A binder for this site on an ANTAR domain-containing protein from Streptomyces had to meet two kinds of chemistry at once: hydrophobic side chains displayed on helices, and lysine and arginine side chains that end in a positive charge. A short loop between the helices added exposed backbone. The binder examined here was an antibody Fv. All structures and outcomes came from computational prediction, and none was confirmed by experiment.

Target sequence: MAEVVELRATNQQLGRAMASRAVIDQARGMVMALALCSSENAWDLLVGVSQHCNIKLRDVAAALVATTKGRTLPEPIRRELRRALRRFHAADRR

Starting Fv: VH: QITLKESGPTLVKPTQTLTLTCTFSGFSDDPLDTNDSWIRQPPGKALEWLALIALGNIVYNNPSLKSRLTVTKDTSKNQVVLTMTNMDPVDTATYYCARADSSTKRTYWGQGTLVTVSS VL: DIQMTQSPSSLSTSVGDRVTITCRASQGIDKYLAWYQQKPGKAPKLLIYEASTLQSGVASRFSGSGSGTDFTFTISSLQPEDVATYFCQQNDDAPPTFGQGTKLEIK

In silico complex, binder last:
């Protein structure tokens, strides 16, 4: 009885994690195109934006992906992404 | 002053390629602020989204028209260009460009241009 | 693609009346629905986005509600200048899709 309930809760967590990974991977590809950078650099950019905004990485990624559906990028994320891109371009010059 | 203006031919023969240009004025130059679209409306029918240019100049074409559409953006000229191959009379419509601007939280539309496809 | 079904297809009513237009999505779209007004020969004008948020500069007699699959657009007191076609648009999933529209006329 209790073991079945625990297994169902674990499966729900795994399903949410897989969905979060898919949207994060899409946002990563968008950042690679935006910054003309590696997948690893795009990951670092996204994590940095998430940390500076204090917004979960999945939610930052979802906001970027939403622009492919015609939605606009929210101000906190837009501001921090602009700052992150400026820092990346300055470091890349070296 | 913010403007969008569609330009290109108003009459095209079947099988020809349509090229439309949208020229933007009065917007910010920050690529994070805007995404752009091409939309059409056949006479008396619903609007149909043709293509979207998202952040990073990533183009998403309507899947039903994907092989016929090419969209390019030239930031230096403030222009977005739609190319649509193998035009057919069913493609007769008013063609609009539109821009969603994150800084103003508004979506701006051009006045539209009617393209007639006939022999 | 997500289909958007509007009702009614046309509506004729009097100045001062309350107008209600509905829009149904073929699947859940959360709150990601917009309402547009289009007058003949003009480009569409955005009135409401995210189901209920009034675009700046739009008159307060316009409102929207709903989430998921069922959405409602309301004009609280119809004015002569509100004669137009109104349509919904979802932007939850690509491609964005539009309803067929509701033509609004005054008796």
């Amino acid at each position: 009885m209790a073991e079945v309930v625990e297994l169902r809760a674990t499966n729900q967590q795994l399903g949410r994690a897989m969905a979060s990974r898919a949207v994060i991977d899409q946002a990563r590809g968008m950042v690679m195109a935006l910054a003309l950078c590696s997948s690893e650099n795009a990951w670092d950019l996204l994590v940095g934006v998430s940390q500076h905004c204090n917004i979960k990485l999945r939610d930052v990624a979802a906001a970027l992906v939403a622009t492919t559906k015609g939605r606009t990028l929210p101000e906190p994320i837009r501001r921090e992404l602009r700052r992150a891109l400026r820092r990346f371009h300055a470091a890349d010059r070296r | 002053q913010i403007t969008l203006k569609e330009s290109g031919p108003t009459l095209v023969k079947p099988t020809q390629t349509l090229t439309l240009t949208c020229t933007f004025s009065g917007f910010s130059d920050d690529p994070l602020d805007t995404n752009d679209s091409w939309i059409r409306q056949p006479p008396g029918k619903a609007l149909e989204w043709l293509a979207l240019i998202a952040l990073g100049n990533i183009v998403y074409n309507n899947p039903s028209l994907k092989s016929r559409l090419t969209v390019t953006k030239d930031t230096s000229k403030n222009q977005v260009v739609l190319t649509m191959t193998n035009m057919d009379p069913v493609d007769t419509a008013t063609y609009y460009c539109a821009r969603a601007d994150s800084s103003t939280k508004r979506t701006y539309w051009g006045q539209g241009t009617l393209v007639t496809v006939s022999s | 693609d997500i289909q958007m079904t509007q009702s009614p297809s046309s509506l004729s009513t009097s100045v001062g009346d309350r107008v209600t237009i509905t829009c149904r999505a073929s699947q859940g779209i959360d709150k990601y629905l917009a309402w547009y007004q289009q007058k003949p020969g003009k480009a569409p004008k955005l009135l409401i986005y995210e189901a209920s948020t009034l675009q700046s500069g739009v008159a307060s007699r316009f409102s929207g509600s709903g989430s998921g699959t069922d959405f409602t657009f309301t004009i609280s007191s119809l004015q002569p200048e509100d004669v137009a076609t109104y349509f919904c648009q979802q932007n939850d999933d690509a491609p964005p899709t539009f309803g067929q529209g509701t033509k609004l006329e005054i008796k």

Heavy and light chain residues are prefixed H: and L: and numbered sequentially along each chain; target residues have no prefix. Initially, H:Leu32 lay among Leu34, Arg78, Leu81, Arg82 and Leu85, flanked by salt bridges from H:Asp30 and H:Asp33. CDR-H2 reached from Met30 to Thr68, while H:Asn35, H:Ser102 and the light chain engaged the loop around Arg71. Each round edited the best design so far, the incumbent, and was judged against it.

Round 1 changed H:Leu32 to Phe, and predicted binding was weaker. The leucine had fitted among three target leucines and two arginines, whereas the variant could not be placed reliably on the target. A rigid aromatic ring may have been too large for that space.

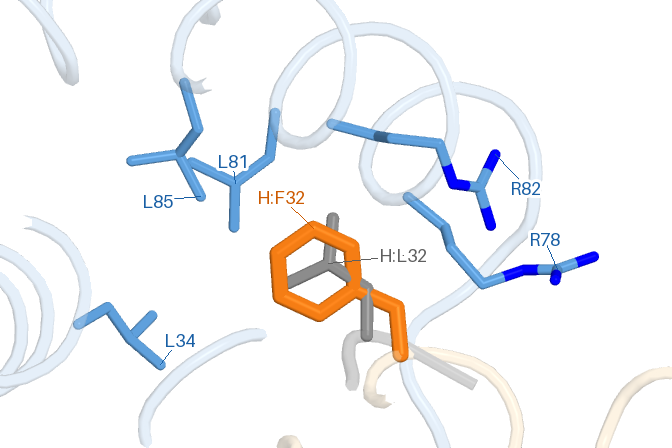
H:Leu32 to Phe, with the old side chain gray, the new one orange, and target residues Leu34, Arg78, Leu81, Arg82 and Leu85 blue. Dashes in these pictures mark polar contacts in a single prediction; some don't hold up in repeat predictions, and the text doesn't count them.

Round 2 combined H:Leu52 to Trp, H:Ser102 to Ile and L:Asn91 to Ile, and the modelled interaction got much weaker. In the incumbent, H:Leu52 rested on Thr68 and Gly70, H:Ser102 hydrogen-bonded to the Leu73 backbone, and the L:Asn91 backbone bonded to Arg71. No dependable binding geometry emerged for the variant. Added bulk around the loop was a plausible cause, but no single edit could be blamed.

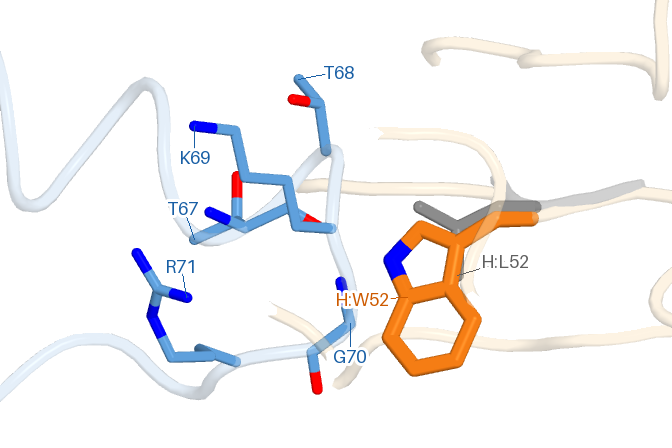
H:Leu52 to Trp near Thr67 through Gly70 and Arg71, with the variant laid onto the earlier design's pose.

Round 3 changed H:Asn57 to Val in CDR-H2, giving what was expected to be a stronger binder. Asparagine had made no consistent contact, while valine settled against Ala33 and Leu34. H:Leu55 also reached Leu34, although H:Leu32 lost that residue, H:Ala54 lost Thr68 and H:Ile58 lost Ala33. A nonpolar side chain probably suited this hydrophobic helix face better than an amide. The variant became the incumbent.

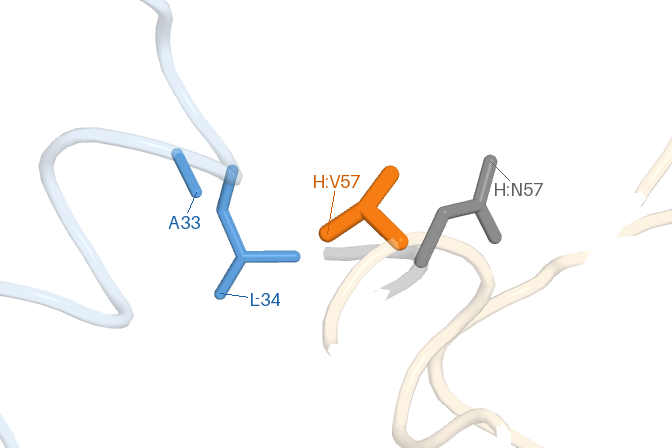
H:Asn57 to Val beside Ala33 and Leu34.

In round 4, H:Tyr60 to Val made predicted binding much stronger. The tyrosine had only grazed Thr68 in the incumbent; valine packed against it, and H:Asn35 gained contact with Gly70. The compact side chain may have let this part of the heavy chain sit more snugly on the end of the helix. The edit was carried forward.

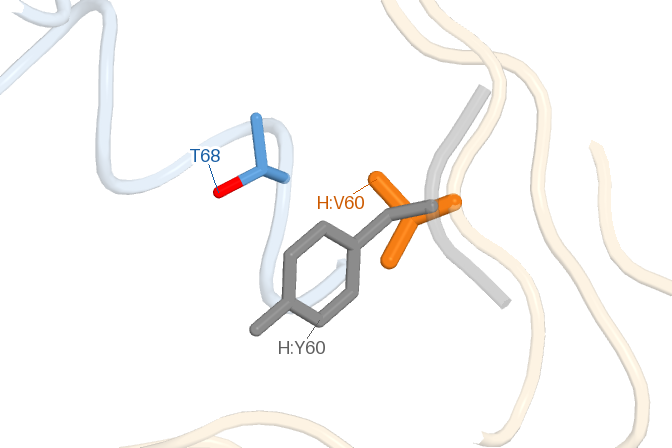
H:Tyr60 to Val beside Thr68.

Round 5 changed H:Val57 to Ile and left the modelled interaction essentially unchanged. Both side chains lay against Leu34, so the extra carbon apparently found nothing useful to cover. Valine was retained.

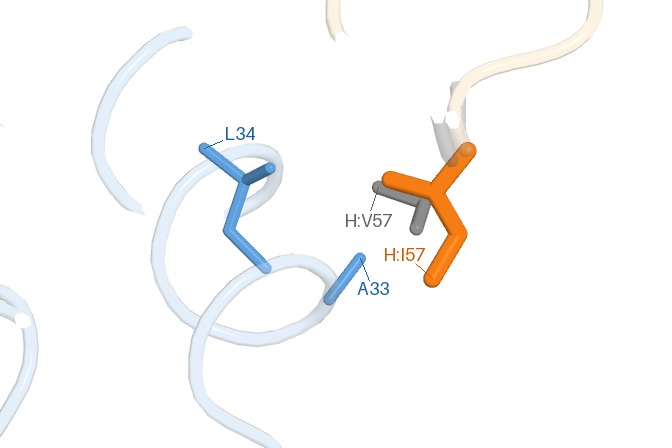
H:Val57 to Ile with Ala33 and Leu34.

With H:Ile58 to Gly, the round 6 variant was expected to be a much weaker binder. Isoleucine had covered Met30, whereas glycine merely brushed Thr68. Other residues gained contacts with Ala33, Leu34 and Thr68, but H:Asn35, H:Leu55 and H:Ser102 lost their packing against the target loop. Removing the side chain probably both uncovered the methionine and loosened CDR-H2.

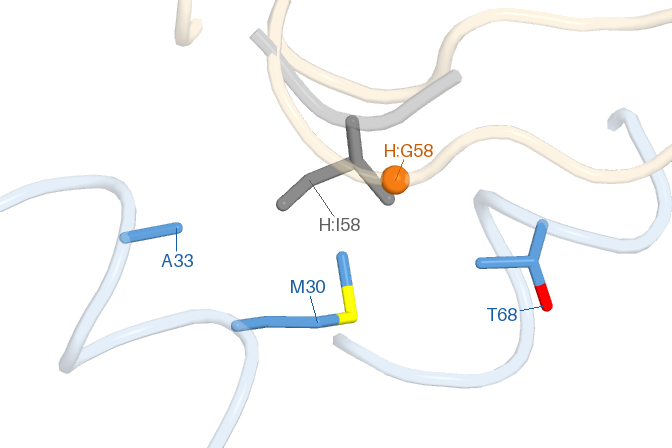
H:Ile58 to Gly with Met30, Ala33 and Thr68.

Round 7 introduced H:Leu32 to Tyr, H:Ala100 to Leu and L:Asp93 to Leu, and predicted binding was much weaker. H:Leu32 had packed against Leu81, Arg82 and Leu85, while H:Ala100 and L:Asp93 had only skimmed Thr72 and Lys69, respectively. The variant's placement was too uncertain to assign contacts. The result was consistent with a poor fit for aromatic rings in place of H:Leu32, although the other edits could have contributed.

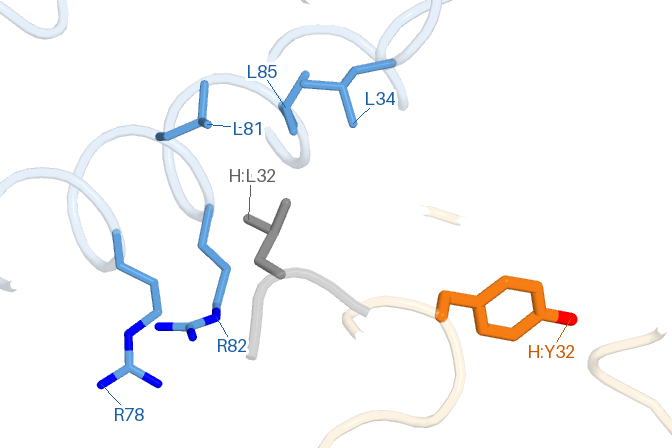
H:Leu32 to Tyr among Leu34, Arg78, Leu81, Arg82 and Leu85, with the variant superimposed on the earlier design's pose.

Round 8 changed H:Leu52 to Gln, and the modelled interaction got weaker. Glutamine kept the contact with Thr68 and added hydrogen bonds to the backbone of Thr67 and Gly70, so the contacts alone did not explain the loss. Those bonds may not have repaid the cost of taking an amide out of water.

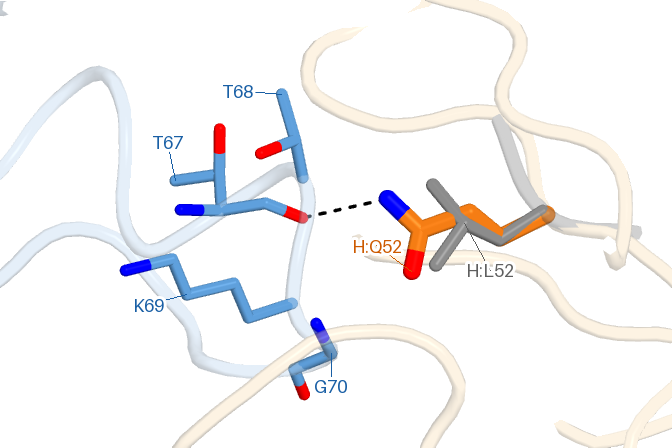
H:Leu52 to Gln beside Thr67, Thr68, Lys69 and Gly70.

In round 9, H:Ser102 to Leu in CDR-H3 gave much weaker predicted binding. The incumbent's serine lay against Thr72 and hydrogen-bonded to Arg78. Leucine packed against Thr72, Leu73 and Arg78 but gave up that bond, while H:Asn35 lost Gly70 and H:Leu55 lost Leu73. Gains elsewhere, including a salt bridge from L:Asp92 to Arg71, did not compensate. The larger side chain may have shifted the target loop out of its seat.

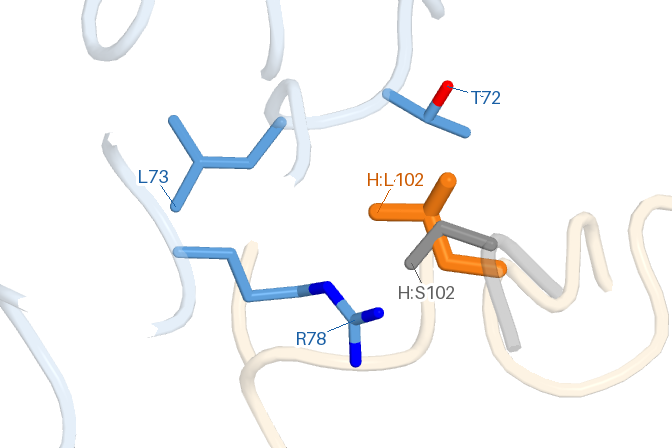
H:Ser102 to Leu with Thr72, Leu73 and Arg78.

Round 10 changed L:Asp93 to Glu in CDR-L3, and predicted binding was about the same. Either acid made only marginal contact with Lys69, so the longer reach brought no evident benefit. The incumbent stayed.

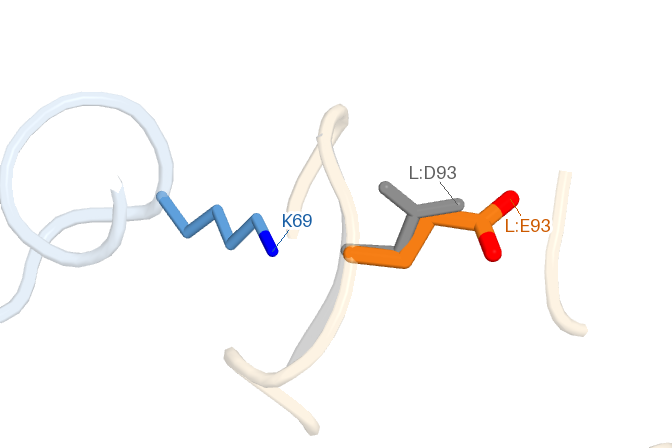
L:Asp93 to Glu near Lys69.

Round 11 combined H:Asp33 to Ala, H:Ser102 to Gly and L:Pro96 to Leu, and the modelled interaction got stronger. Alanine exchanged salt bridges with Arg78 and Arg82 for packing against Arg78, which also gained a salt bridge from H:Asp30 and contact with H:Leu32. Glycine gave up the serine's hydrogen bond and scarcely met Thr72 or Arg78. Leucine lay against Lys69, which proline had hardly reached. Better coverage of the aliphatic stems of these basic residues may have outweighed the lost polar bonds, but the individual contributions were not separated. All three edits entered the incumbent.

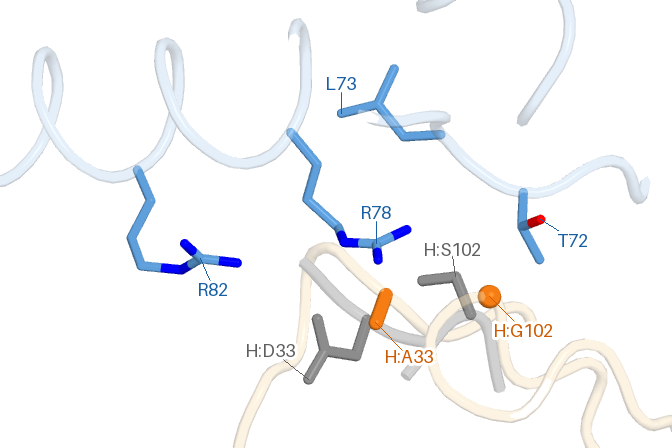
H:Asp33 to Ala and H:Ser102 to Gly with Thr72, Leu73, Arg78 and Arg82.

Round 12 made the edits H:Val57 to Ile, H:Val60 to Tyr and L:Asp92 to Leu, and the product was expected to be a weaker binder. Isoleucine added Ala33 to the Leu34 contact, and L:Leu92 remained as peripheral to Lys69 and Arg71 as the aspartate. Tyrosine lost the close fit against Thr68, and H:Asn35 lost its hydrogen bond to the Arg71 backbone. Rounds 4 and 5 suggested the returning tyrosine as the likeliest cause.

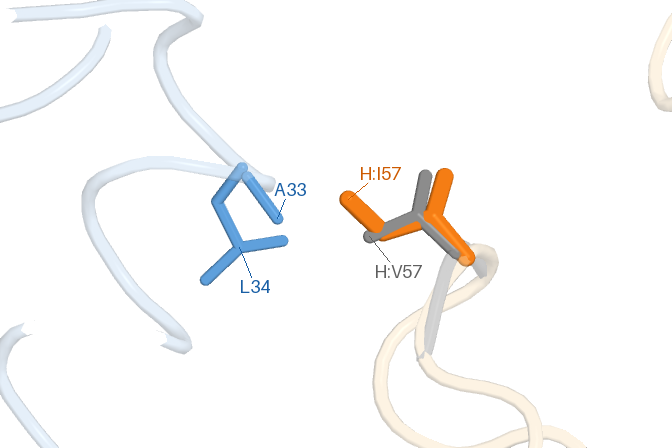
H:Val57 to Ile next to Ala33 and Leu34.

In round 13, L:Ala94 to Asn made no appreciable difference to predicted binding. Alanine had been at the fringe of Thr68 and Lys69; asparagine hydrogen-bonded to the Thr68 backbone and packed against Lys69. The new contacts may only have offset the amide's lost hydration, and the edit was not kept.

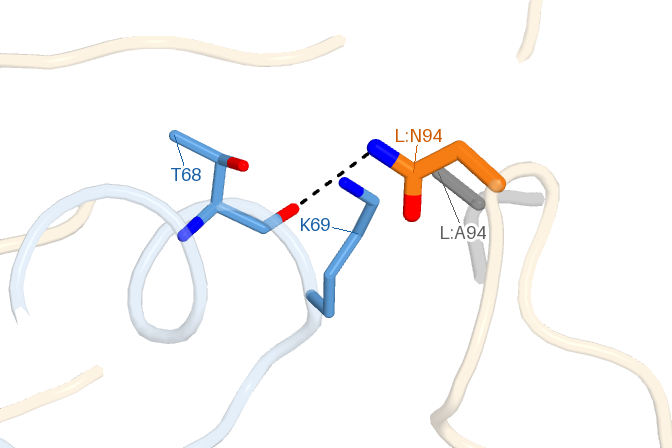
L:Ala94 to Asn beside Thr68 and Lys69.

Round 14 changed H:Leu32 to Pro, and predicted binding was weaker. Proline retained Leu81, Arg82 and Leu85 but not Arg78, which also lost its salt bridge with H:Asp30 and its contact with H:Ala33. Packing around Thr68 and Gly70 was rearranged as well. The short, backbone-constraining ring probably disturbed the way CDR-H1 enclosed Arg78.

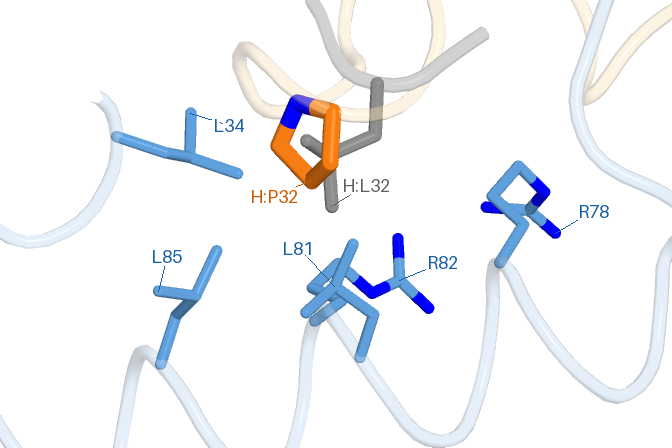
H:Leu32 to Pro among Leu34, Arg78, Leu81, Arg82 and Leu85.

After H:Leu55 to Ile in round 15, the modelled interaction held roughly level. Isoleucine kept Leu34 and Thr67 but lost Leu73, while H:Leu32 regained Leu34. One hydrophobic contact seemed to substitute for another, and leucine was retained.

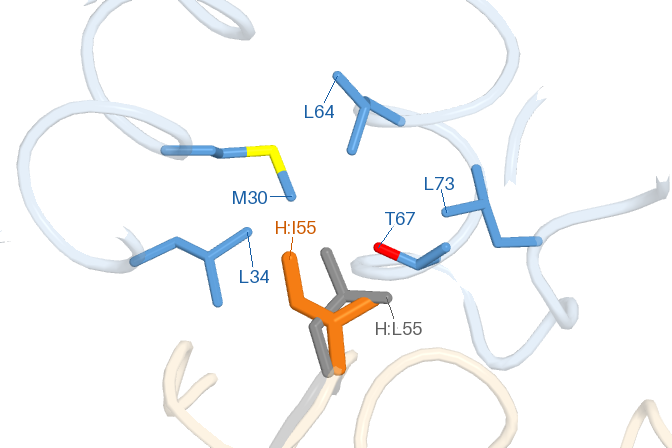
H:Leu55 to Ile with Met30, Leu34, Leu64, Thr67 and Leu73.

Round 16 combined H:Leu32 to Thr, L:Asp92 to Gly and L:Leu96 to Tyr, and the modelled interaction got weaker. Threonine held only Leu81, giving up Arg78, Arg82 and Leu85. Tyrosine stayed against Lys69 and hydrogen-bonded to the Thr68 backbone, while L:Gly92 and L:Asn91 gained hydrogen bonds with Lys69. Lost packing in CDR-H1 may have outweighed these light chain gains, although the edits were not tested separately.

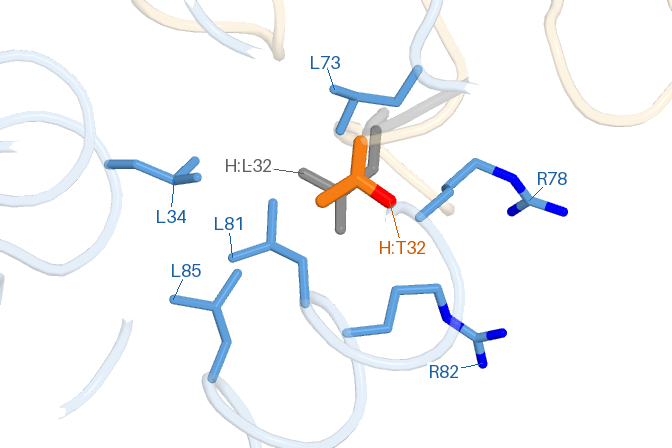
H:Leu32 to Thr with Leu34, Leu73, Arg78, Leu81, Arg82 and Leu85.

Round 17 changed L:Asp93 to Ser, and predicted binding was effectively unaltered. In this incumbent the aspartate formed a salt bridge with Lys69, which serine hardly reached. The ion pair apparently contributed little, perhaps because water competed for both charges. The edit was not adopted.

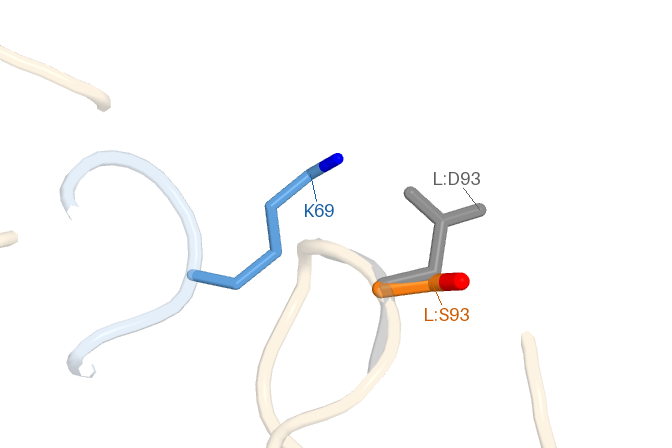
L:Asp93 to Ser near Lys69, with the old binder laid onto the new pose.

The best design overall was that of round 11, carrying H:Asp33 to Ala, H:Asn57 to Val, H:Tyr60 to Val, H:Ser102 to Gly and L:Pro96 to Leu. It was expected to be a much stronger binder than the starting Fv, and its interface was modelled with confidence.

Final Fv: VH: QITLKESGPTLVKPTQTLTLTCTFSGFSDDPLATNDSWIRQPPGKALEWLALIALGVIVVNNPSLKSRLTVTKDTSKNQVVLTMTNMDPVDTATYYCARADGSTKRTYWGQGTLVTVSS VL: DIQMTQSPSSLSTSVGDRVTITCRASQGIDKYLAWYQQKPGKAPKLLIYEASTLQSGVASRFSGSGSGTDFTFTISSLQPEDVATYFCQQNDDAPLTFGQGTKLEIK

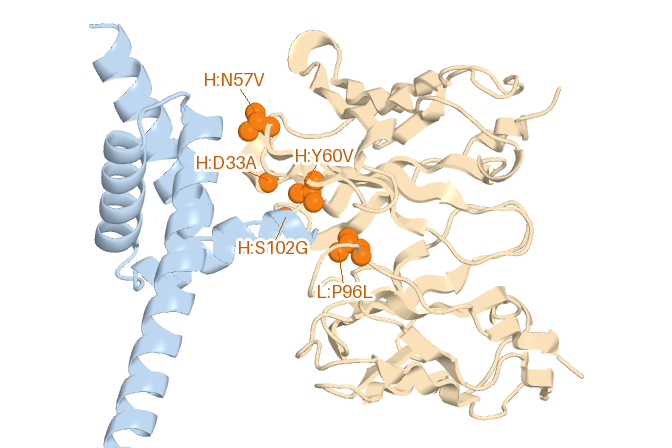
The whole final complex, with the target pale blue, the binder pale orange, and side chains that differ from the start as orange spheres.

Taken together, the predictions favored aliphatic side chains matched to the available space: H:Leu32 against Arg78, Leu81, Arg82 and Leu85, H:Ile58 on Met30, and H:Leu52 and H:Val60 on Thr68. Near Leu34, H:Leu55 and H:Val57 each tolerated isoleucine. H:Ala33, H:Gly102 and L:Leu96 were favored as a set, with the alanine against Arg78 and the leucine against Lys69. In the preferred model, H:Asp30 paired with Arg78 and Arg82, H:Asn35 bonded to the backbone of Thr67 and Arg71, and L:Tyr32 and L:Asn91 held Arg71, although none of these was edited alone.

The predictions disfavored replacing H:Leu32 with an aromatic or shorter residue, H:Ile58 with glycine, H:Leu52 with glutamine or H:Val60 with tyrosine, as well as placing a bulky residue at H:102. Extra hydrogen bonds to the target backbone did not by themselves strengthen predicted binding.